# Fitting a minibinder to a helix and loop of acetyl-coenzyme A synthetase

The surface this binder covered was a short helix and the loop that follows it, in a sequence from Mycolicibacterium acetyl-coenzyme A synthetase. The helix offered a mix of hydrophobic and small polar side chains, while the loop carried arginines. All structures and binding effects described here were computed, and none was measured in a lab.

Target sequence: MSALLTAHWNTVTGALWVKCTSSGDVIADVNGVVDELGAYAALTSAGFSRRANWLIVPGAPHLRSLDVTRTA

Starting minibinder, 89 residues: SLSKYERAQRKELRNLLANIRRYLKKYPGKYPKLARAYRRAEREFKRSGKISIRTYKRLYRAAEKELNDGDEGQDLKLLILYHYRKAAQ

Computed backbone of the complex, before any changes:
Amino acid sequence: MSALLTAHWNTVTGALWVKCTSSGDVIADVNGVVDELGAYAALTSAGFSRRANWLIVPGAPHLRSLDVTRTA
Amino acid sequence: SLSKYERAQRKELRNLLANIRRYLKKYPGKYPKLARAYRRAEREFKRSGKISIRTYKRLYRAAEKELNDGDEGQDLKLLILYHYRKAAQ
């Protein structure tokens, strides 16, 4: 695997972003993500592929995380 | 001239079609139903900057039948479904 990337989705604000884990850089940013279908669509539209399903961030019930890779 | 809303919609549709085209190119010949639906969608988009609700449905039906081969295929199927659902609203 090249860079380790994590997608984050705030289910309350609808913000979705992809962060490079090693650098902390946000490399994609999407608004208006209101449901899980939209969250998967946003990732695919922005050129990312998932390795799992969305997980609840411990201690933050409105936040989801998901490991992703760039779509080949 | 196109409104800001219409330009955004056209950009989103172009992104959808680009994602489908990339996948079909990566796996040539593997997804014939999706390829046929894609060519129809591309033709409509080139003519008018839009595709009909029936064409969204054809894309999704083809994806439903053919994109069952793991996470990459499922992600594309969900992208198509998202666009179809939004167009049907």

In the starting model, the binder's helix 4 laid L78, L79, L81, Y82 and R85 against the target helix, from L37 to T44. Binder D71 and D75 formed salt bridges with target R50, and R85 formed one with target D35. From helix 1, binder N15 hydrogen-bonded to target S45.

Each variant was built on the best design up to that point, which I call the reference, and compared with it. Mutations always refer to the binder.

## The binder's edge and the arginine loop

The first variant combined Y31N, in a loop, with E72M, in helix 4. Neither original residue had a lasting contact with the target. The binder with these mutations was predicted to outbind the starting design, and it became the reference.

N31 stayed off the interface, and M72 only grazed target T71. Meanwhile, binder D71 lost its salt bridge to target R50 and D75 stopped packing against that arginine. These contacts do not explain the gain, and neither mutation can be given the credit.

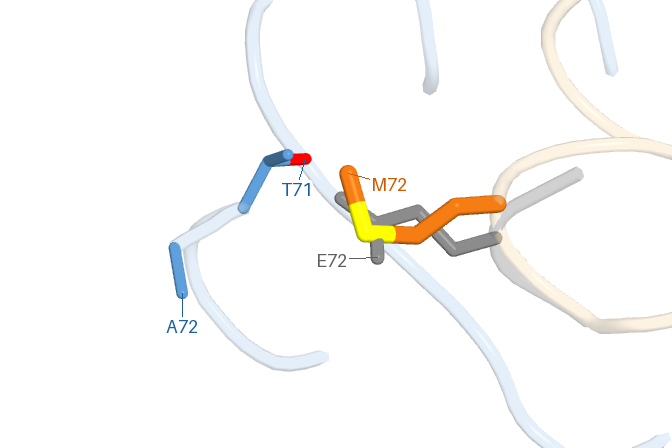
E72M beside target T71 and A72, with the old side chain in gray, the new one in orange and the target's residues in blue. These views use one predicted model apiece and draw its polar contacts as dashes; the text follows the consensus of the predictions, so the two can differ.

Next came Y5F in helix 1, N31Y, which restored the original tyrosine, and D71F in helix 4. Y5 and N31 had no regular target contact, and D71 by then only brushed target R50 and R51. Predicted binding improved greatly, so this became the reference, carrying Y5F, D71F and E72M relative to the start.

F71 packed against target R50, R51 and A52, and D75 regained its packing on R50. Arginine offers more than a charge: its aliphatic stem and flat guanidinium group can both lie against an aromatic ring. Since F5 and Y31 stayed clear of the target, the new ring was the likeliest source of the gain, although it was not tested alone.

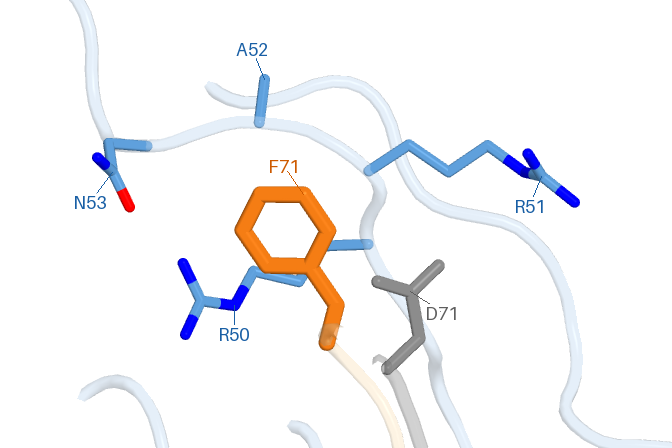
D71F with target R50, R51, A52 and N53.

## Along the binder's helix 4

L78I, L79E and L81M changed the leucines facing the target helix. L78 had rested on target L37 and Y40, L79 on A41 and T44, and L81 on L37. The predicted affinity of this variant trailed that of the reference by a wide margin.

The model could not place the binder reliably, leaving no new contacts to read. L79E was a reasonable suspect, because burying a carboxylate against alanine and threonine costs hydration and offers no countercharge in return.

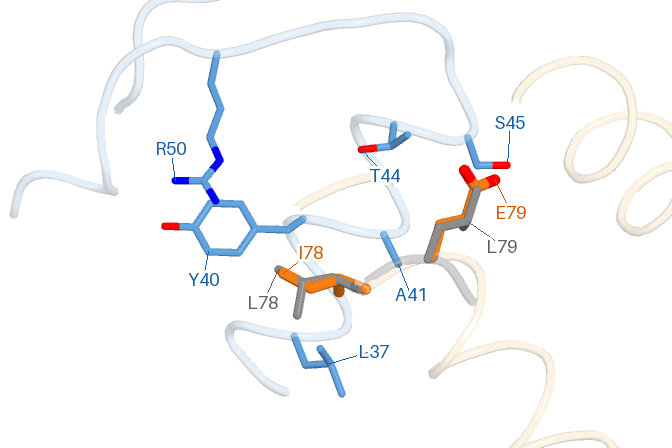
L78I and L79E with target L37, Y40, A41, T44, S45 and R50.

D75S and R85K acted on either side of those leucines. D75 had packed against target R50 and formed a salt bridge with it, while R85 had lain against target L37. The computed verdict was a probable severe impairment.

No dependable binding position emerged. Serine cannot replace the aspartate's charge, and lysine keeps a positive charge but lacks arginine's broad, flat end. Either loss could have mattered.

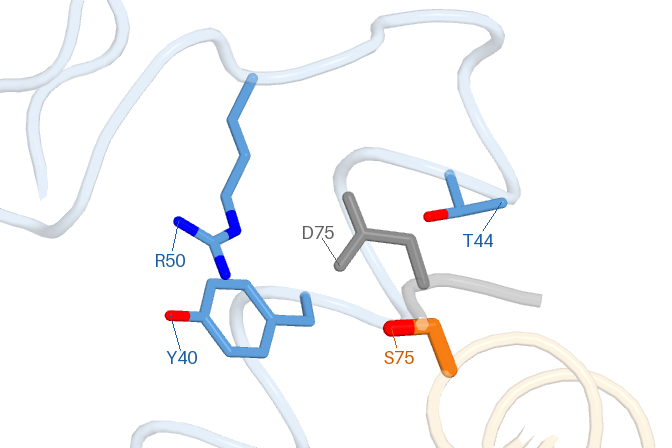
D75S with target Y40, T44 and R50.

Another variant combined F71D, L79G and Y82S. F71 had covered target R50 to A52, L79 had met A41 and T44, and Y82 had spanned L37, G38 and A41. With these mutations, the binder appeared in the prediction to hold the target far less tightly.

Its placement was uncertain. All three mutations removed nonpolar surface, and glycine also tends to destabilize a helix. Target G38 and A41 have almost no side chain to offer, so the binder probably has to supply the bulk there.

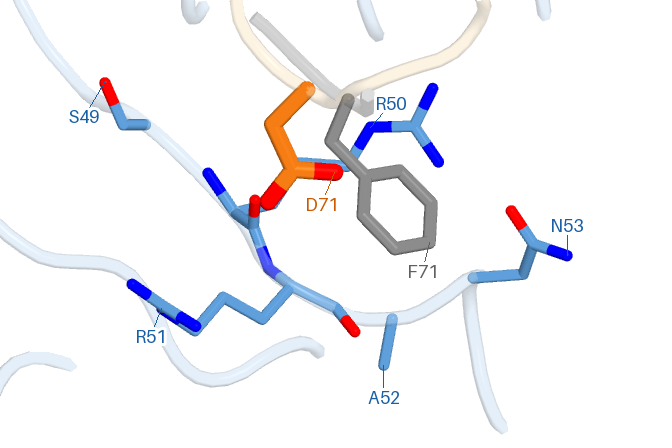
F71D, with the variant laid onto the earlier design's pose, near target S49, R50, R51, A52 and N53.

## Around target S45 and R50, and out to L37

N15E, F71Y and D75F were tried together. N15 had packed against target S45 and hydrogen-bonded to its backbone and side chain. F71 had lain on target R50, R51 and A52, with D75 pairing with R50. This variant was predicted to be strongly affinity-lowering.

The complex had no well-defined arrangement. Glutamate lacks asparagine's amide hydrogen-bond donor, and phenylalanine at 75 cannot form a salt bridge. With both polar contacts altered, the result said little about tyrosine at 71.

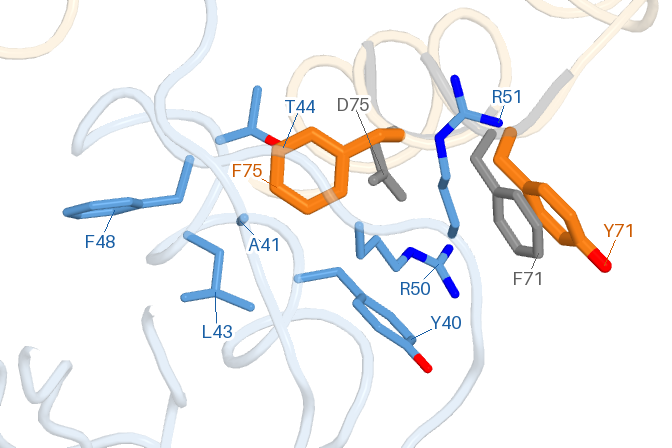
D75F and F71Y, with the variant laid onto the earlier design's pose, among target Y40, A41, L43, T44, F48, R50 and R51.

N19L in helix 1 was paired with F71I. N19 had only skimmed target T44 and S45, whereas F71 had packed across R50, R51 and A52. The binder with this pair was predicted to underperform the reference.

L19 remained a marginal contact, and I71 packed on R50 and R51 but no longer on A52. Binder L79 picked up target S45, while N15 lost its packing there. Isoleucine's shorter, branched shape may have covered the loop less well than a ring, though the shift around S45 could also have contributed.

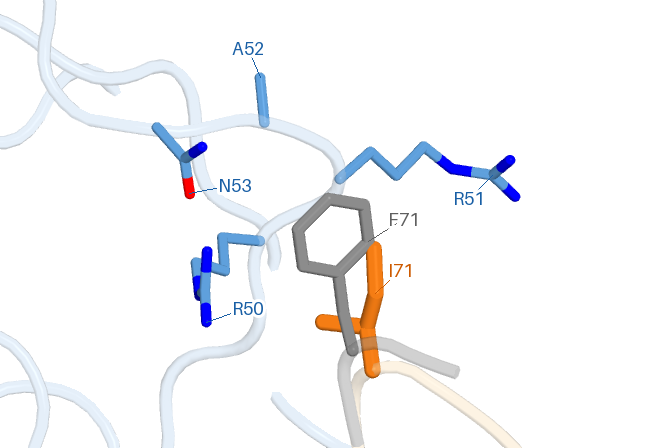
F71I with target R50, R51, A52 and N53.

R58E, F71N and L79F followed. R58, in helix 3, had no persistent target contact; F71 had covered target R50 to A52, and L79 had sat on A41 and T44. Modelled binding deteriorated sharply.

E58 remained away from the target. N71 hydrogen-bonded to the backbone of R51 but gave up the ring's packing, and F79 touched S45 as well as A41 and T44. The added contacts did not rescue this variant. Plausibly, an exposed hydrogen bond was a poor trade for the ring, or phenylalanine was too bulky at 79.

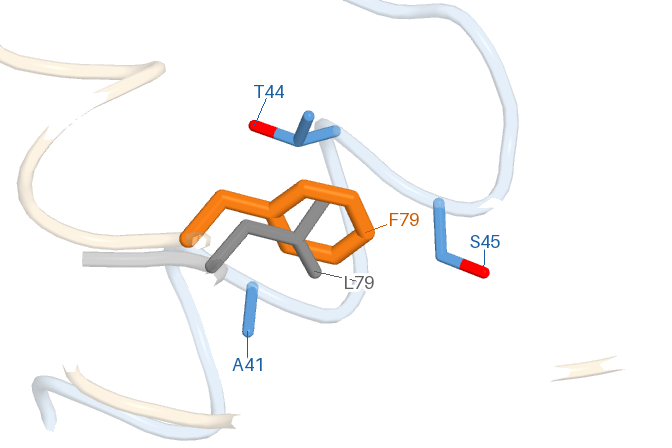
L79F with target A41, T44 and S45.

F71L, L79V and L81M kept all three positions hydrophobic. The old residues had packed on the target's R50 to A52 stretch, on A41 and T44, and on L37, respectively. The affinity computed for this combination fell far short of the reference's.

No trustworthy complex was obtained. Leucine lacks the flat face of phenylalanine, and valine is shorter than leucine and less comfortable in a helix. This suggested that shape mattered as well as hydrophobicity.

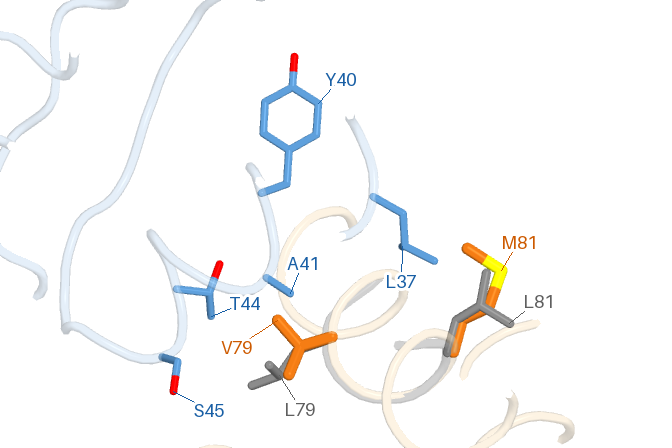
L79V and L81M, with the variant laid onto the earlier design's pose, against target L37, Y40, A41, T44 and S45.

D75N and R85N replaced the aspartate paired with target R50 and the arginine resting on target L37. The prediction pointed to a probable major loss of binding.

The binder's position on the target was unresolved. Asparagine nearly preserves aspartate's shape but removes its charge, which fits the idea that R50 needs an acidic partner. However, R85 also changed both here and alongside D75S, so its lost reach toward L37 remained a competing explanation.

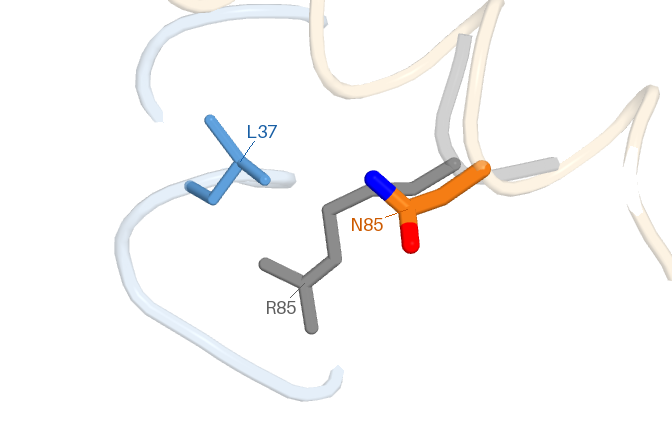
R85N, with the variant laid onto the earlier design's pose, beside target L37.

## The two ends of the target helix

N15A and L81M altered the residue hydrogen-bonded to target S45 and one of the leucines on target L37. With this pair, the binder appeared in the model to bind less tightly.

A15 had no sustained contact, whereas M81 still packed on L37. The missing S45 hydrogen bonds were therefore the more likely cause. Because this complex stayed well defined, L81M alone probably did not explain the uncertain placement of the earlier variants containing it.

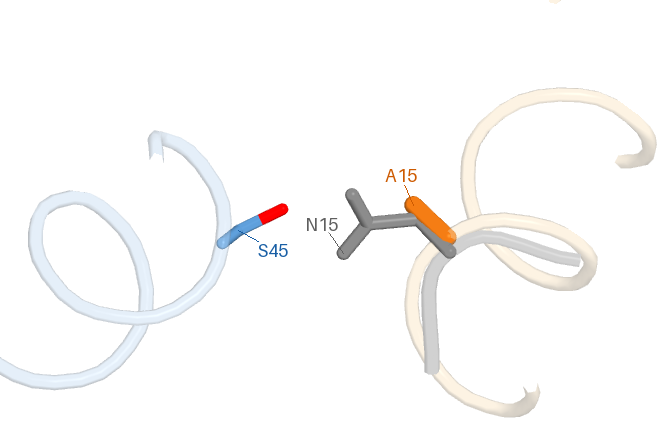
N15A beside target S45.

N15H came with L78I. Here too N15 had been hydrogen-bonded to target S45, while L78 had packed on L37 and Y40. The calculation classed this variant as markedly affinity-lowering.

H15 made only glancing contact with S45 and lost the hydrogen bonds, and I78 kept both of leucine's partners. Histidine can form hydrogen bonds, but its ring apparently did not reproduce the amide's geometry. Isoleucine may also have fitted less well while touching the same residues.

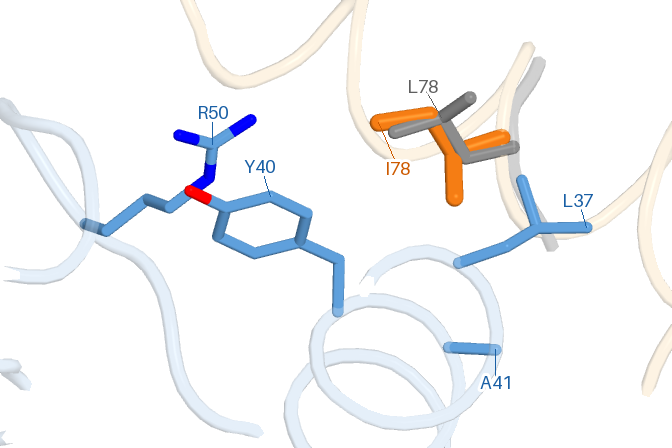
L78I with target L37, Y40, A41 and R50.

N15F and L78F put rings in place of the asparagine on target S45 and the leucine on target L37 and Y40. This binder was expected to perform far worse than the reference.

The model settled on no reliable fit. Phenylalanine cannot make the side-chain hydrogen bonds of N15, and the extra volume at either position may have crowded the target helix.

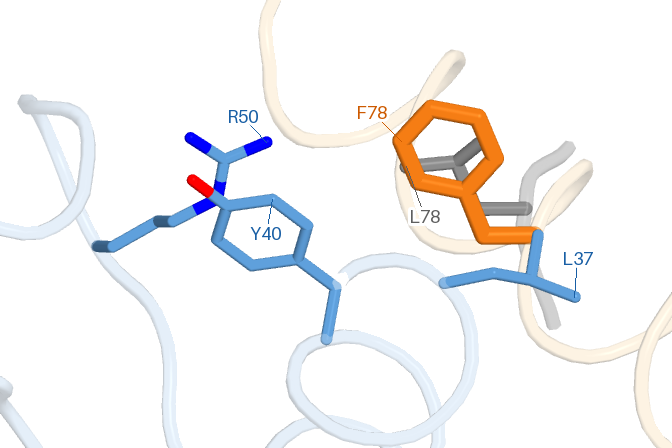
L78F with target L37, Y40 and R50.

L78V and L81Q changed two leucines that had shared target L37, with L78 also reaching Y40. Predicted binding dropped steeply.

V78 still packed on L37 and Y40, but Q81 hardly reached L37. A smaller side chain next to a polar one probably left that target leucine less well buried. Binder N15 was unchanged here, which pointed to this hydrophobic patch mattering in its own right.

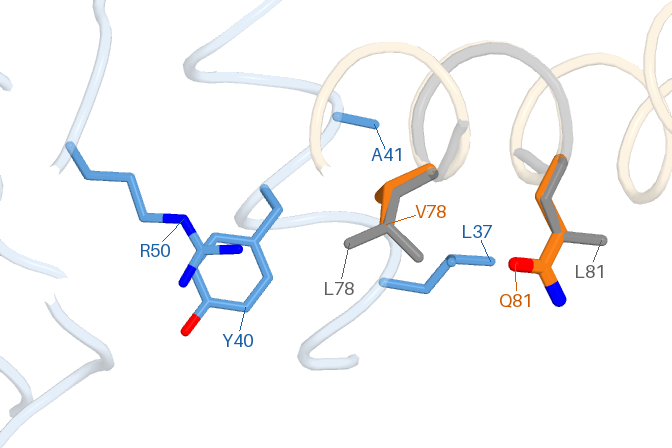
L78V and L81Q with target L37, Y40, A41 and R50.

N15T, F71Y and Y82R spanned the interface. N15 had bonded to target S45, F71 had packed on R50 to A52, and Y82 had covered L37, G38 and A41. The predicted affinity lagged far behind the reference's.

No binding arrangement could be assigned with confidence. Threonine may have been too short for the S45 hydrogen bonds, and arginine brought a charge to a largely nonpolar patch. The effect of tyrosine at 71 was again obscured by its companions.

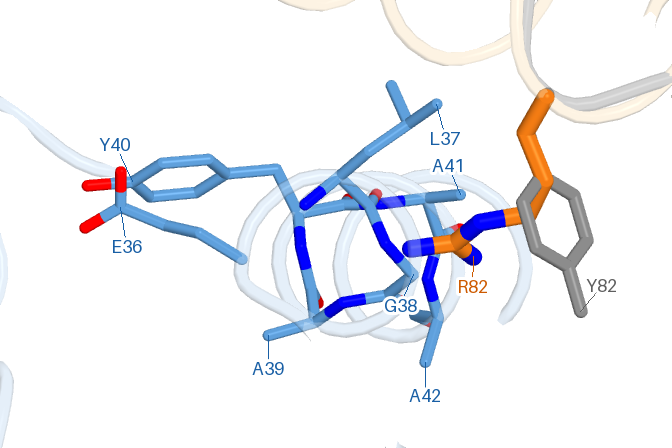
Y82R, with the variant laid onto the earlier design's pose, over the target stretch from E36 to A42, including L37, G38 and A41.

N19T, L78V and R85Y were also combined. N19 had lightly touched target T44 and S45, L78 had packed on L37 and Y40, and R85 on L37. The computed result was a probable large impairment.

The binder's placement was again unreliable. V78 had stayed on its partners when paired with L81Q, so N19T or R85Y probably contributed, but there were no dependable contacts to show how.

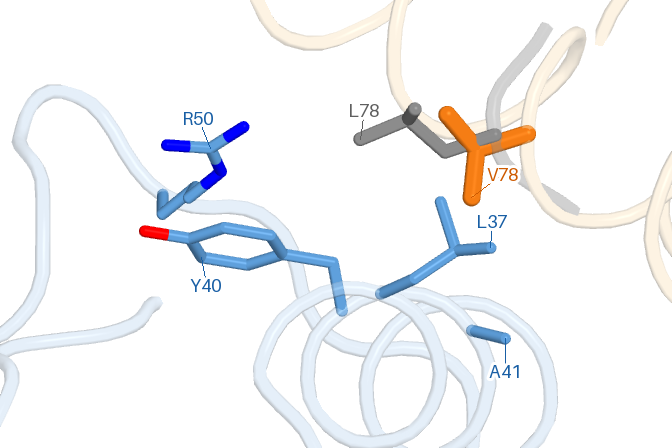
L78V with target L37, Y40, A41 and R50.

## The whole interface

The best design was the second variant, which differed from the start by Y5F, D71F and E72M. It was predicted to bind far better than the starting design, and its interface was modelled with confidence.

Final sequence: SLSKFERAQRKELRNLLANIRRYLKKYPGKYPKLARAYRRAEREFKRSGKISIRTYKRLYRAAEKELNDGFMGQDLKLLILYHYRKAAQ

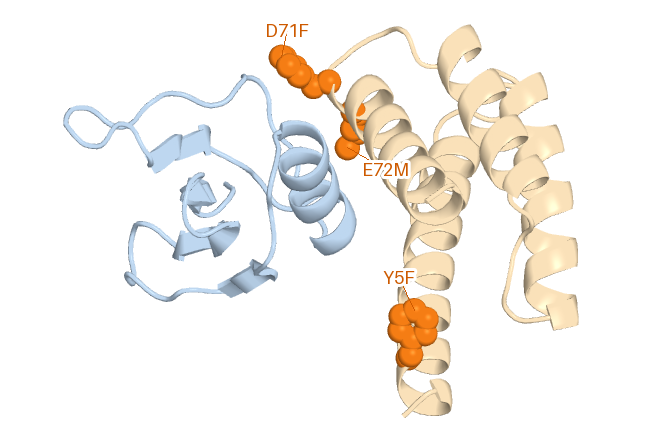
The final complex, with the target in pale blue, the binder in pale orange and the side chains that differ from the start as orange spheres.

Every variant changed several residues, so the preferences at individual positions remain inferences. On the target loop, the predictions favored phenylalanine at binder position 71, lying across R50, R51 and A52, together with aspartate at 75 to pair with R50. At target S45, they favored the compact, hydrogen-bonding amide of binder N15.

Along the target helix, they favored leucines at binder positions 78, 79 and 81, covering L37, Y40, A41 and T44. Binder Y82 supplied bulk over L37, G38 and A41, and the long side chain of R85 added further cover on L37.

The predictions argued against neutralizing D75, replacing N15, or trading F71 for a smaller side chain. They also disfavored small, polar or charged replacements for the leucines and Y82. Even variants with hydrophobic swaps fared poorly, so the safest reading is to preserve side-chain shape on the target helix and keep an aromatic ring against the arginine loop.